# An antibody Fv against the ACB domain-containing protein of Oopsacas minuta

Target, the ACB domain-containing protein (possibly one domain of it): MATAGDLAANFQKAADFIRSLPPEGSIQPSQELKLKYYSHYKQATIGKCDMPRPGMLDFTGKAKWDAWNALGDMSKDVAMREYIKIMVASMSENEKTPASEALLKELSEFLKV

Starting Fv: VH: QVQLVQSGAEVKKPGSSVKVSCKASGGTDLFPSFSWVRQAPGQGLEWMGSILVLLDMINYAQKFQGRVTITADESTSTAYMELSSLRSEDTAVYYCAREEDFNDLHWGQGTLVTVSS VL: DIQMTQSPSSVSASVGDRVTITCRASQGDSHGYNWYQQKPGKAPKLLIYAASNLQSGVPSRFSGSGSGTDFTLTISSLQPEDFATYYCQQNITGPTFGQGTKVEIK

Predicted starting complex, target first:
């Protein structure tokens, strides 16, 4: 039976893997997918979007804000689980390394519980 | 603490190009943006463009469209601004700025670019 | 682009004075406007974001107000370190700045 600690730990593993992707590698998420990672990460760590829409120099930061704000009242735990699901689905469709295969198997098994 | 260090002052001839760098250290934001703002002597501030690094979203001010290229190298936390076809009117201090998620805006020290024949 | 008209262009004031700077945008319905302070030879510093939110570390004598097309920065009691140039800035489209207001020692 999965616990809250198991969810947080597996969420962090997924997030660390995505953060470690090489900027020029063969595994490059689309803009849409990057926004899904960003929004679910913010929802998982902060919760509901609590910032005013970006109003500084980068007015294009609206895409980041809109993606996060669209998750509404999604709970932190649900956001963590969705992040893992998005990572597993996306990485299953790409070229795999031994490290990524092991992590995908681990996270896929976690999601079944 | 985010710190931004820009490349040194440059003297350029009309028609040439300049590329200014801006290296960030200490940032914690996973999806930072860099913006470039210039200020001609005795004049106000003028936004040139911004890049949202990991999303590859770049926007340029219409005035500079076609002459400015903004890029970033995530591995070195460095943003670049290249301005081509320089004219005397492009003499200015060029600032980079980095925006963190939580309403936290940091500026580089500025880079003077002088365009003279 | 949205044009920003700032007034006055300069203010001659004494320590302790109340200073008010206004900014008018050519179009309304913005999310709010930012205010920056700039001292000679230095980069701008954000004071106020989204019309009225005070940036962390900025003294409470600074305040912002307004909505739509008309925005105001107020310094309730001017201090020696407040002599600088102030800029408003809109963020709805490509950012544009007001022309600046220089606050000088009387």
């Amino acid at each position: 039976m999965a616990t809250a600690g198991d969810l947080a730990a597996n969420f962090q593993k997924a997030a660390d893997f995505i953060r470690s992707l090489p900027p020029e590698g063969s595994i490059q998420p689309s803009q849409e997918l990057k926004l899904k990672y960003y929004s679910h990460y913010k929802q998982a760590t902060i919760g509901k979007c609590d910032m005013p829409r970006p109003g500084m120099l980068d007015f294009t930061g609206k895409a980041k804000w809109d993606a996060w704000n669209a998750l509404g009242d999604m709970s932190k735990d649900v956001a963590m689980r969705e992040y893992i699901k998005i990572m597993v689905a996306s990485m299953s469709e790409n070229e795999k390394t031994p490290a990524s295969e092991a992590l995908l198997k681990e996270l896929s098994e976690f999601l079944k519980v | 603490q985010v710190q931004l260090v820009q490349s040194g002052a440059e003297v350029k001839k009309p028609g040439s190009s300049v590329k200014v760098s801006c290296k960030a250290s200490g940032g914690t934001d996973l999806f930072p943006s860099f913006s470039w703002v210039r200020q001609a002597p005795g004049q106000g501030l003028e936004w040139m463009g911004s890049i949202l690094v990991l999303l590859d979203m770049i926007n340029y001010a219409q005035k500079f469209q076609g002459r400015v290229t903004i890029t970033a190298d995530e591995s070195t936390s460095t943003a670049y601004m290249e301005l081509s076809s320089l004219r005397s009117e492009d003499t200015a201090v060029y600032y980079c700025a980095r925006e963190e998620d939580f309403n936290d805006l940091h500026w580089g020290q500025g880079t003077l670019v002088t365009v003279s024949s | 682009d949205i044009q920003m008209t700032q007034s006055p262009s300069s203010v001659s004031a004494s320590v302790g004075d109340r200073v008010t700077i206004t900014c008018r945008a050519s179009q309304g319905d913005s999310h709010g406007y930012n205010w920056y302070q700039q001292k000679p030879g230095k980069a701008p510093k954000l004071l106020i974001y989204a019309a009225s939110n005070l940036q962390s570390g900025v003294p409470s004598r600074f305040s912002g107000s307004g909505s739509g097309t008309d925005f105001t920065l107020t310094i309730s009691s001017l201090q020696p370190e407040d002599f600088a140039t102030y800029y408003c800035q809109q963020n709805i489209t490509g950012p544009t700045f007001g022309q600046g207001t220089k606050v000088e020692i009387k």

All structures and outcomes here were computed, and none was measured experimentally.

## The pocket around target L57

Step 1 combined H:S35→I and L:G32→D (H: and L: mark the binder's heavy and light chains, each numbered sequentially; target residues have no prefix). H:S35 had rested against L57, while L:G32 had no consistent partner. The pair was predicted to be harmful. The complex could not be modelled reliably, so neither mutation could be singled out.

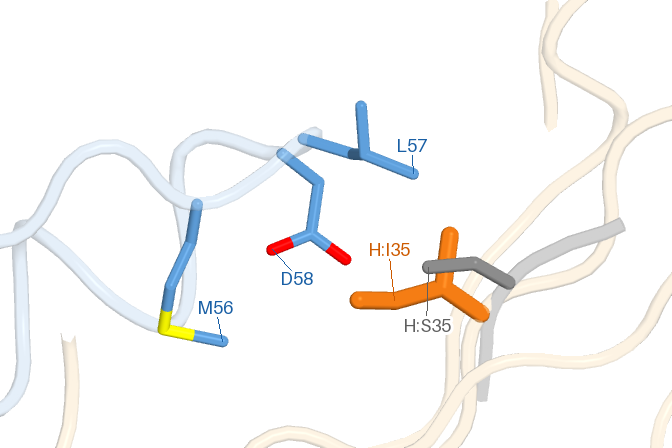
H:S35→I beside M56, L57 and D58, with the old side chain gray, the new one orange and target residues blue. In every panel, a dashed line is a polar contact in that particular model; a bond that most other predictions lack is treated as absent in the text.

Step 2 tried H:S50→D with L:N34→K. H:S50 had hydrogen-bonded to the L57 backbone, and L:N34 had brushed G55 and M56. The result was a predicted loss, again without a dependable pose. Placing charges beside this largely nonpolar stretch may have been costly.

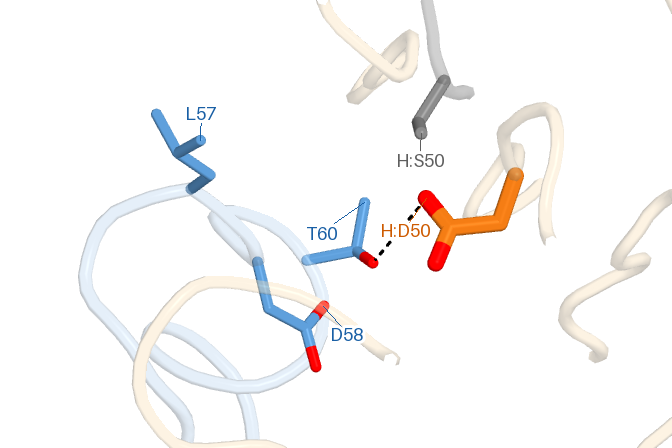
H:S50→D with target L57, D58 and T60.

## CDR-H1 and the light-chain loops

Step 3 introduced H:D29→W and L:G94→Y. The aspartate had formed a salt bridge with K64, and the glycine had grazed F59. The mutations were predicted to be harmless but no improvement, so the starting design remained the baseline. H:W29 made a backbone hydrogen bond to R19 and L:Y94 lay against F59, while H:F31 stopped packing against K64. The gains and losses may have cancelled.

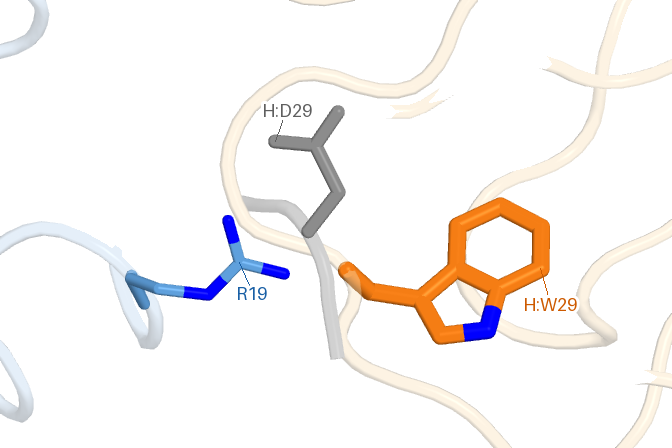
H:D29→W near target R19, with the old binder superimposed on the new pose.

Step 4 paired H:L30→E with L:G32→D. H:L30 had leaned on Y41, and L:G32 had made no lasting contact. The modelled interface improved, and both mutations entered the baseline. H:E30 kept the Y41 packing and added a hydrogen bond to it and a salt bridge with R19. L:D32 lay against K62 and paired with its charge. Elsewhere, H:F31 reached Y41 and L:N91 reached F59, though H:D29 lost its bridge to K64. Matching acids to the target's basic residues probably helped, but the credit could not be divided.

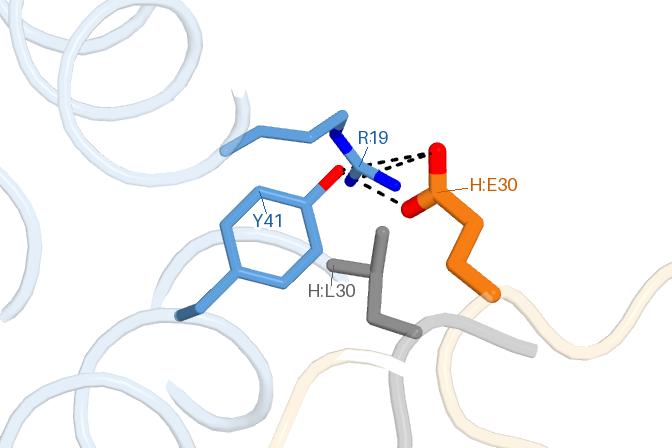
H:L30→E with target R19 and Y41.

## CDR-H2 and CDR-H3

Step 5 made H:L52→P and H:D101→M. H:L52 had packed against K64, and in this baseline H:D101 only skimmed M51. A large predicted loss followed. No trustworthy pose emerged to explain it, although proline restricts the backbone and might have distorted CDR-H2.

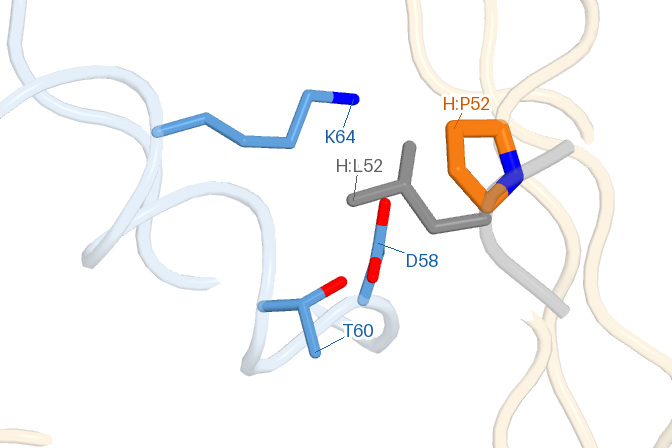
H:L52→P with target D58, T60 and K64.

Step 6 combined H:L54→G and H:D101→E, replacing residues that had only faint contact with R19 and M51, respectively. This was predicted to boost binding, and both were carried forward. H:G54 stayed marginal, whereas H:E101 packed against Y38, hydrogen-bonded to it and formed salt bridges with K42 and K64. Glutamate's extra methylene plausibly placed the charge better between the lysines, though a contribution from the flexible glycine could not be excluded.

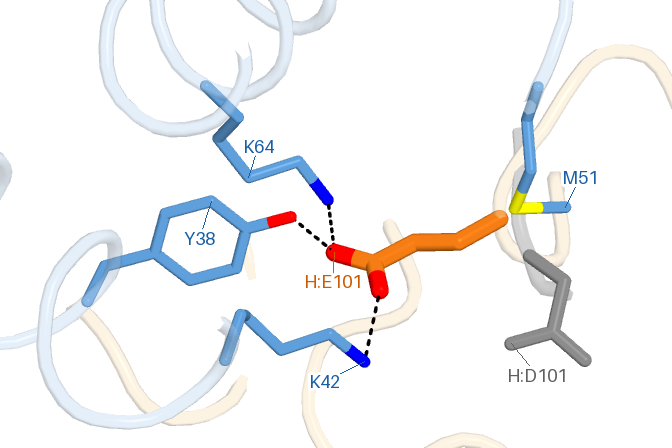
H:D101→E among target Y38, K42, M51 and K64.

## The target's helical face and neighbouring loop

Step 7 tested H:F31→E alone. The ring had packed against Y38, Y41 and K42, and its backbone had hydrogen-bonded to K64. The modelled interface deteriorated sharply. Of those contacts only the backbone bond survived, and neighbouring H:E30 lost its hold on Y41. Despite the nearby lysines, this spot appeared to need a broad nonpolar surface more than another acid.

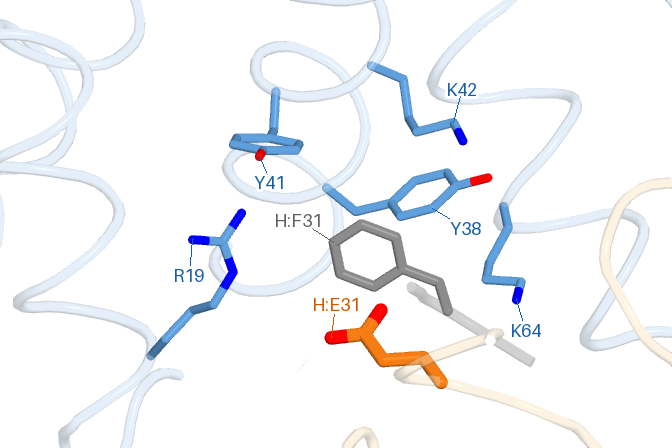
H:F31→E with target R19, Y38, Y41, K42 and K64.

Step 8 made H:S35→R, replacing the serine next to L57. It was predicted to be very harmful. The arginine kept contact with L57 and formed a salt bridge with D58, but H:E30 and H:F31 both came away from Y41. Fitting a long, charged side chain here probably displaced CDR-H1, at a cost that new salt bridges did not repay.

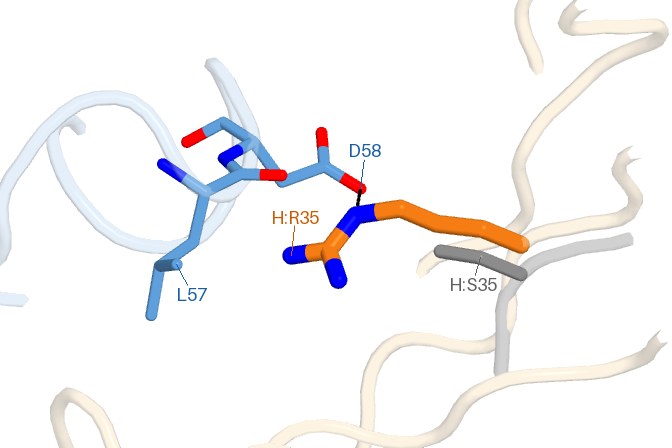
H:S35→R beside target L57 and D58.

Step 9 joined H:L52→V to H:E101→L. H:L52 had touched D58 and K64, while H:E101 had engaged Y38, K42 and K64. The pair was predicted to diminish binding. H:V52 packed against T60 and K64, H:L101 met only M51, and H:F102 lost K64 and W68. Removing the glutamate's polar network was a likely cause, though it was not tested separately.

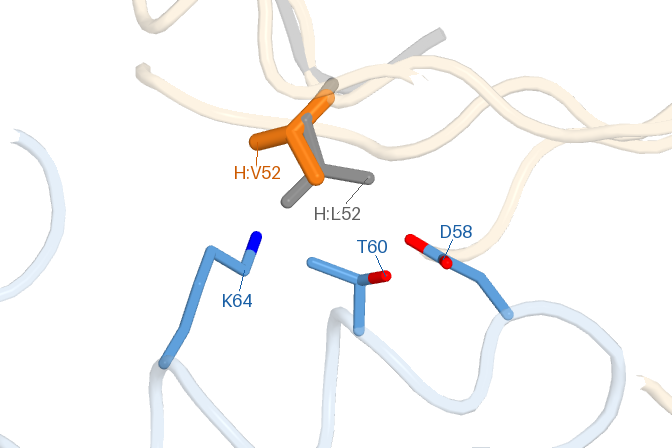
H:L52→V with target D58, T60 and K64.

Step 10 tried H:E101→D and L:Y33→F. The glutamate had bridged K42 and K64 while resting on Y38, and the tyrosine had no stable target contact. The outcome was a predicted loss. H:D101 retained the salt bridges and the hydrogen bond to Y38 but not the packing, and L:F33 remained uninvolved. H:E30 and H:F31 again lost Y41. The shorter acid may have reached its partners only by shifting the surrounding interface, although the light-chain mutation could also have mattered.

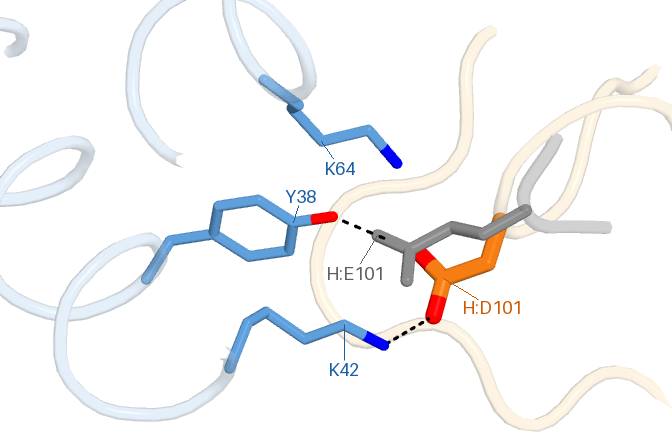
H:E101→D with target Y38, K42 and K64.

Step 11 combined H:S35→F and L:T93→L, where the old residues had packed against L57 and grazed F59, respectively. The modelled interface deteriorated. H:F35 contacted L57 and D58, and L:L93 found no steady partner. H:S33 and H:L52 lost their packing against D58, as did H:W47 against F59, suggesting that the ring crowded the target loop.

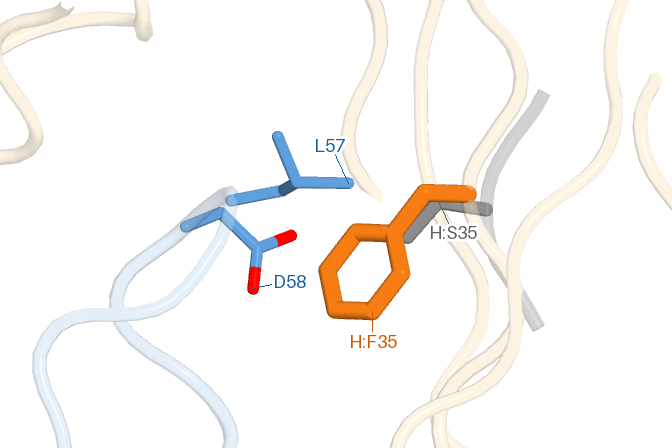
H:S35→F beside target L57 and D58.

Step 12 made the single mutation H:E30→I. The glutamate had both packed against Y41 and hydrogen-bonded to it. The swap was predicted to be harmful. Isoleucine merely brushed R19 and Y38, and H:F31 lost K42. As with the original leucine, a hydrocarbon side chain could not accept a hydrogen bond from the tyrosine, which probably explained the preference for glutamate.

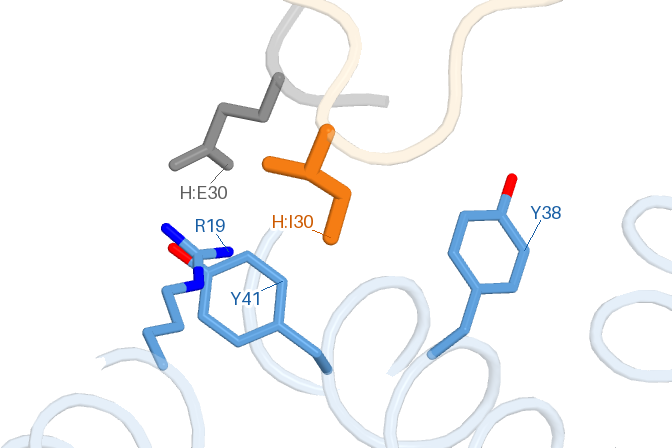
H:E30→I with target R19, Y38 and Y41.

Step 13 tested H:D56→E, at a residue whose backbone had hydrogen-bonded to K34. Predicted binding was essentially unchanged, and the baseline kept the aspartate. The bond persisted with glutamate, consistent with a main-chain contact that depended little on side-chain length.

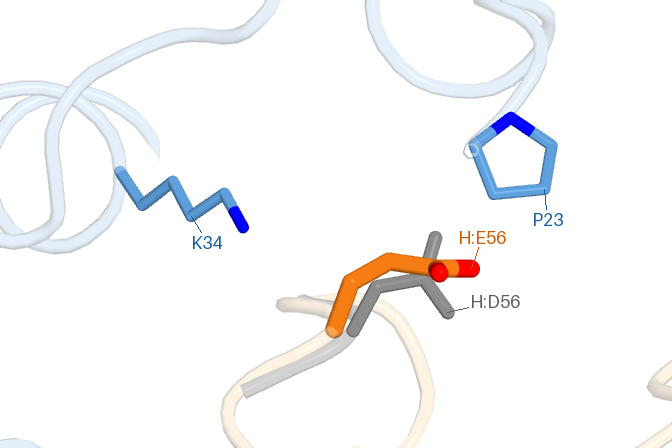
H:D56→E near target P23 and K34.

## Along the target's M51–F59 stretch

Step 14 made H:S35→I on its own, at the serine adjoining L57. It was predicted to be helpful and joined the baseline. H:I35 still packed against L57, while hydrogen bonds appeared from H:S33 to T60 and from H:S50 to D58, and H:E30 regained its salt bridge with R19. Some packing against D58 and K64 was lost. Isoleucine probably filled the pocket better than serine without the bulk of phenylalanine or arginine.

Both mutations from step 1, together a predicted loss on the starting design, were now in the baseline. Their effect apparently depended on the other changes, in a way the contacts did not explain.

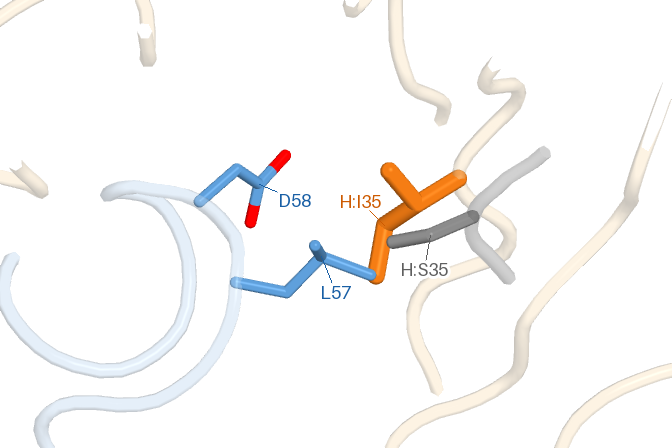
H:S35→I beside target L57 and D58.

Step 15 paired H:I35→S with L:N91→L. H:I35 had packed against L57, and the contacts of L:N91 had included hydrogen bonds to the backbone of G55, M56, D58 and F59. The combination was predicted to diminish binding. H:S35 still touched L57, and L:L91 lay along the loop without any of those bonds. Undoing step 14 probably contributed, so the cost of losing the asparagine remained uncertain.

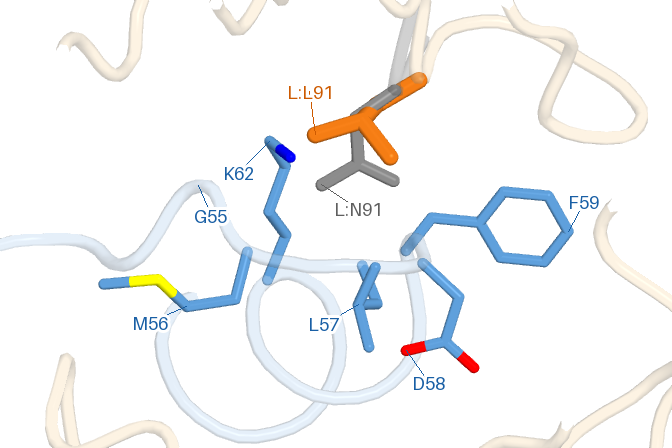
L:N91→L along target G55 to F59 and K62.

Step 16 introduced H:L55→P and H:F102→W. H:L55 had touched Y38 and made a backbone hydrogen bond to K34, while H:F102 had nestled among M51, P54, K64, W65 and W68. The predicted loss was large, and no reliable pose was obtained. Proline may have bent CDR-H2, or tryptophan may have overfilled the pocket.

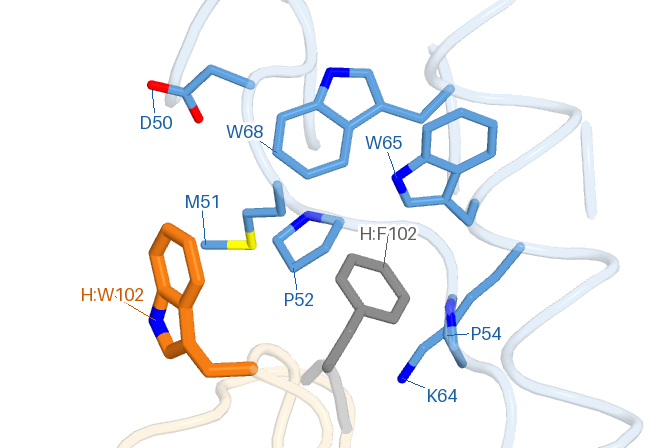
H:F102→W among target M51, P54, K64, W65 and W68.

## The interface as a whole

The best design came from step 14 and carried H:L30→E, H:S35→I, H:L54→G, H:D101→E and L:G32→D. It represented a large predicted gain over the start, with moderate confidence in the modelled interface.

Final Fv: VH: QVQLVQSGAEVKKPGSSVKVSCKASGGTDEFPSFIWVRQAPGQGLEWMGSILVGLDMINYAQKFQGRVTITADESTSTAYMELSSLRSEDTAVYYCAREEEFNDLHWGQGTLVTVSS VL: DIQMTQSPSSVSASVGDRVTITCRASQGDSHDYNWYQQKPGKAPKLLIYAASNLQSGVPSRFSGSGSGTDFTLTISSLQPEDFATYYCQQNITGPTFGQGTKVEIK

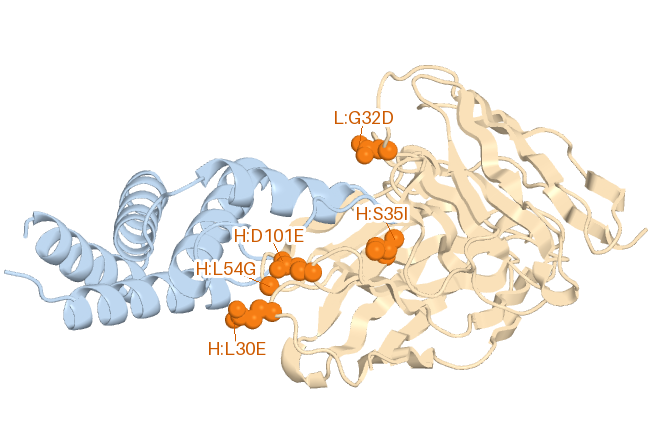
The final complex, with the target pale blue, the binder pale orange and side chains that differ from the start as orange spheres.

The predictions favored a snug nonpolar pocket for the target loop. H:I35, H:L105, H:W107 and L:F97 surrounded L57, while L:L46 and L:Y49 covered M56. Amide side chains at L:N91, L:Q89, L:N34 and H:N103 hydrogen-bonded to the loop's backbone.

On the helices, they favored acids within easy reach of basic residues: H:E30 at R19 and Y41, H:E101 at K42, K64 and Y38, and L:D32 at K62 and the loop's R53. Between these sat aromatic rings, with H:F31 against Y38 and Y41, and H:F102 against W65 and W68.

The predictions argued most directly against an acid at H:31, arginine at H:35 and isoleucine at H:30. Paired mutations also cast doubt on proline in CDR-H2, larger rings at H:35 or H:102, charges at H:50 and L:34, and replacing H:E101 or L:N91 with leucine. An added salt bridge was no guarantee of a predicted gain, particularly when the packing around Y41 was lost.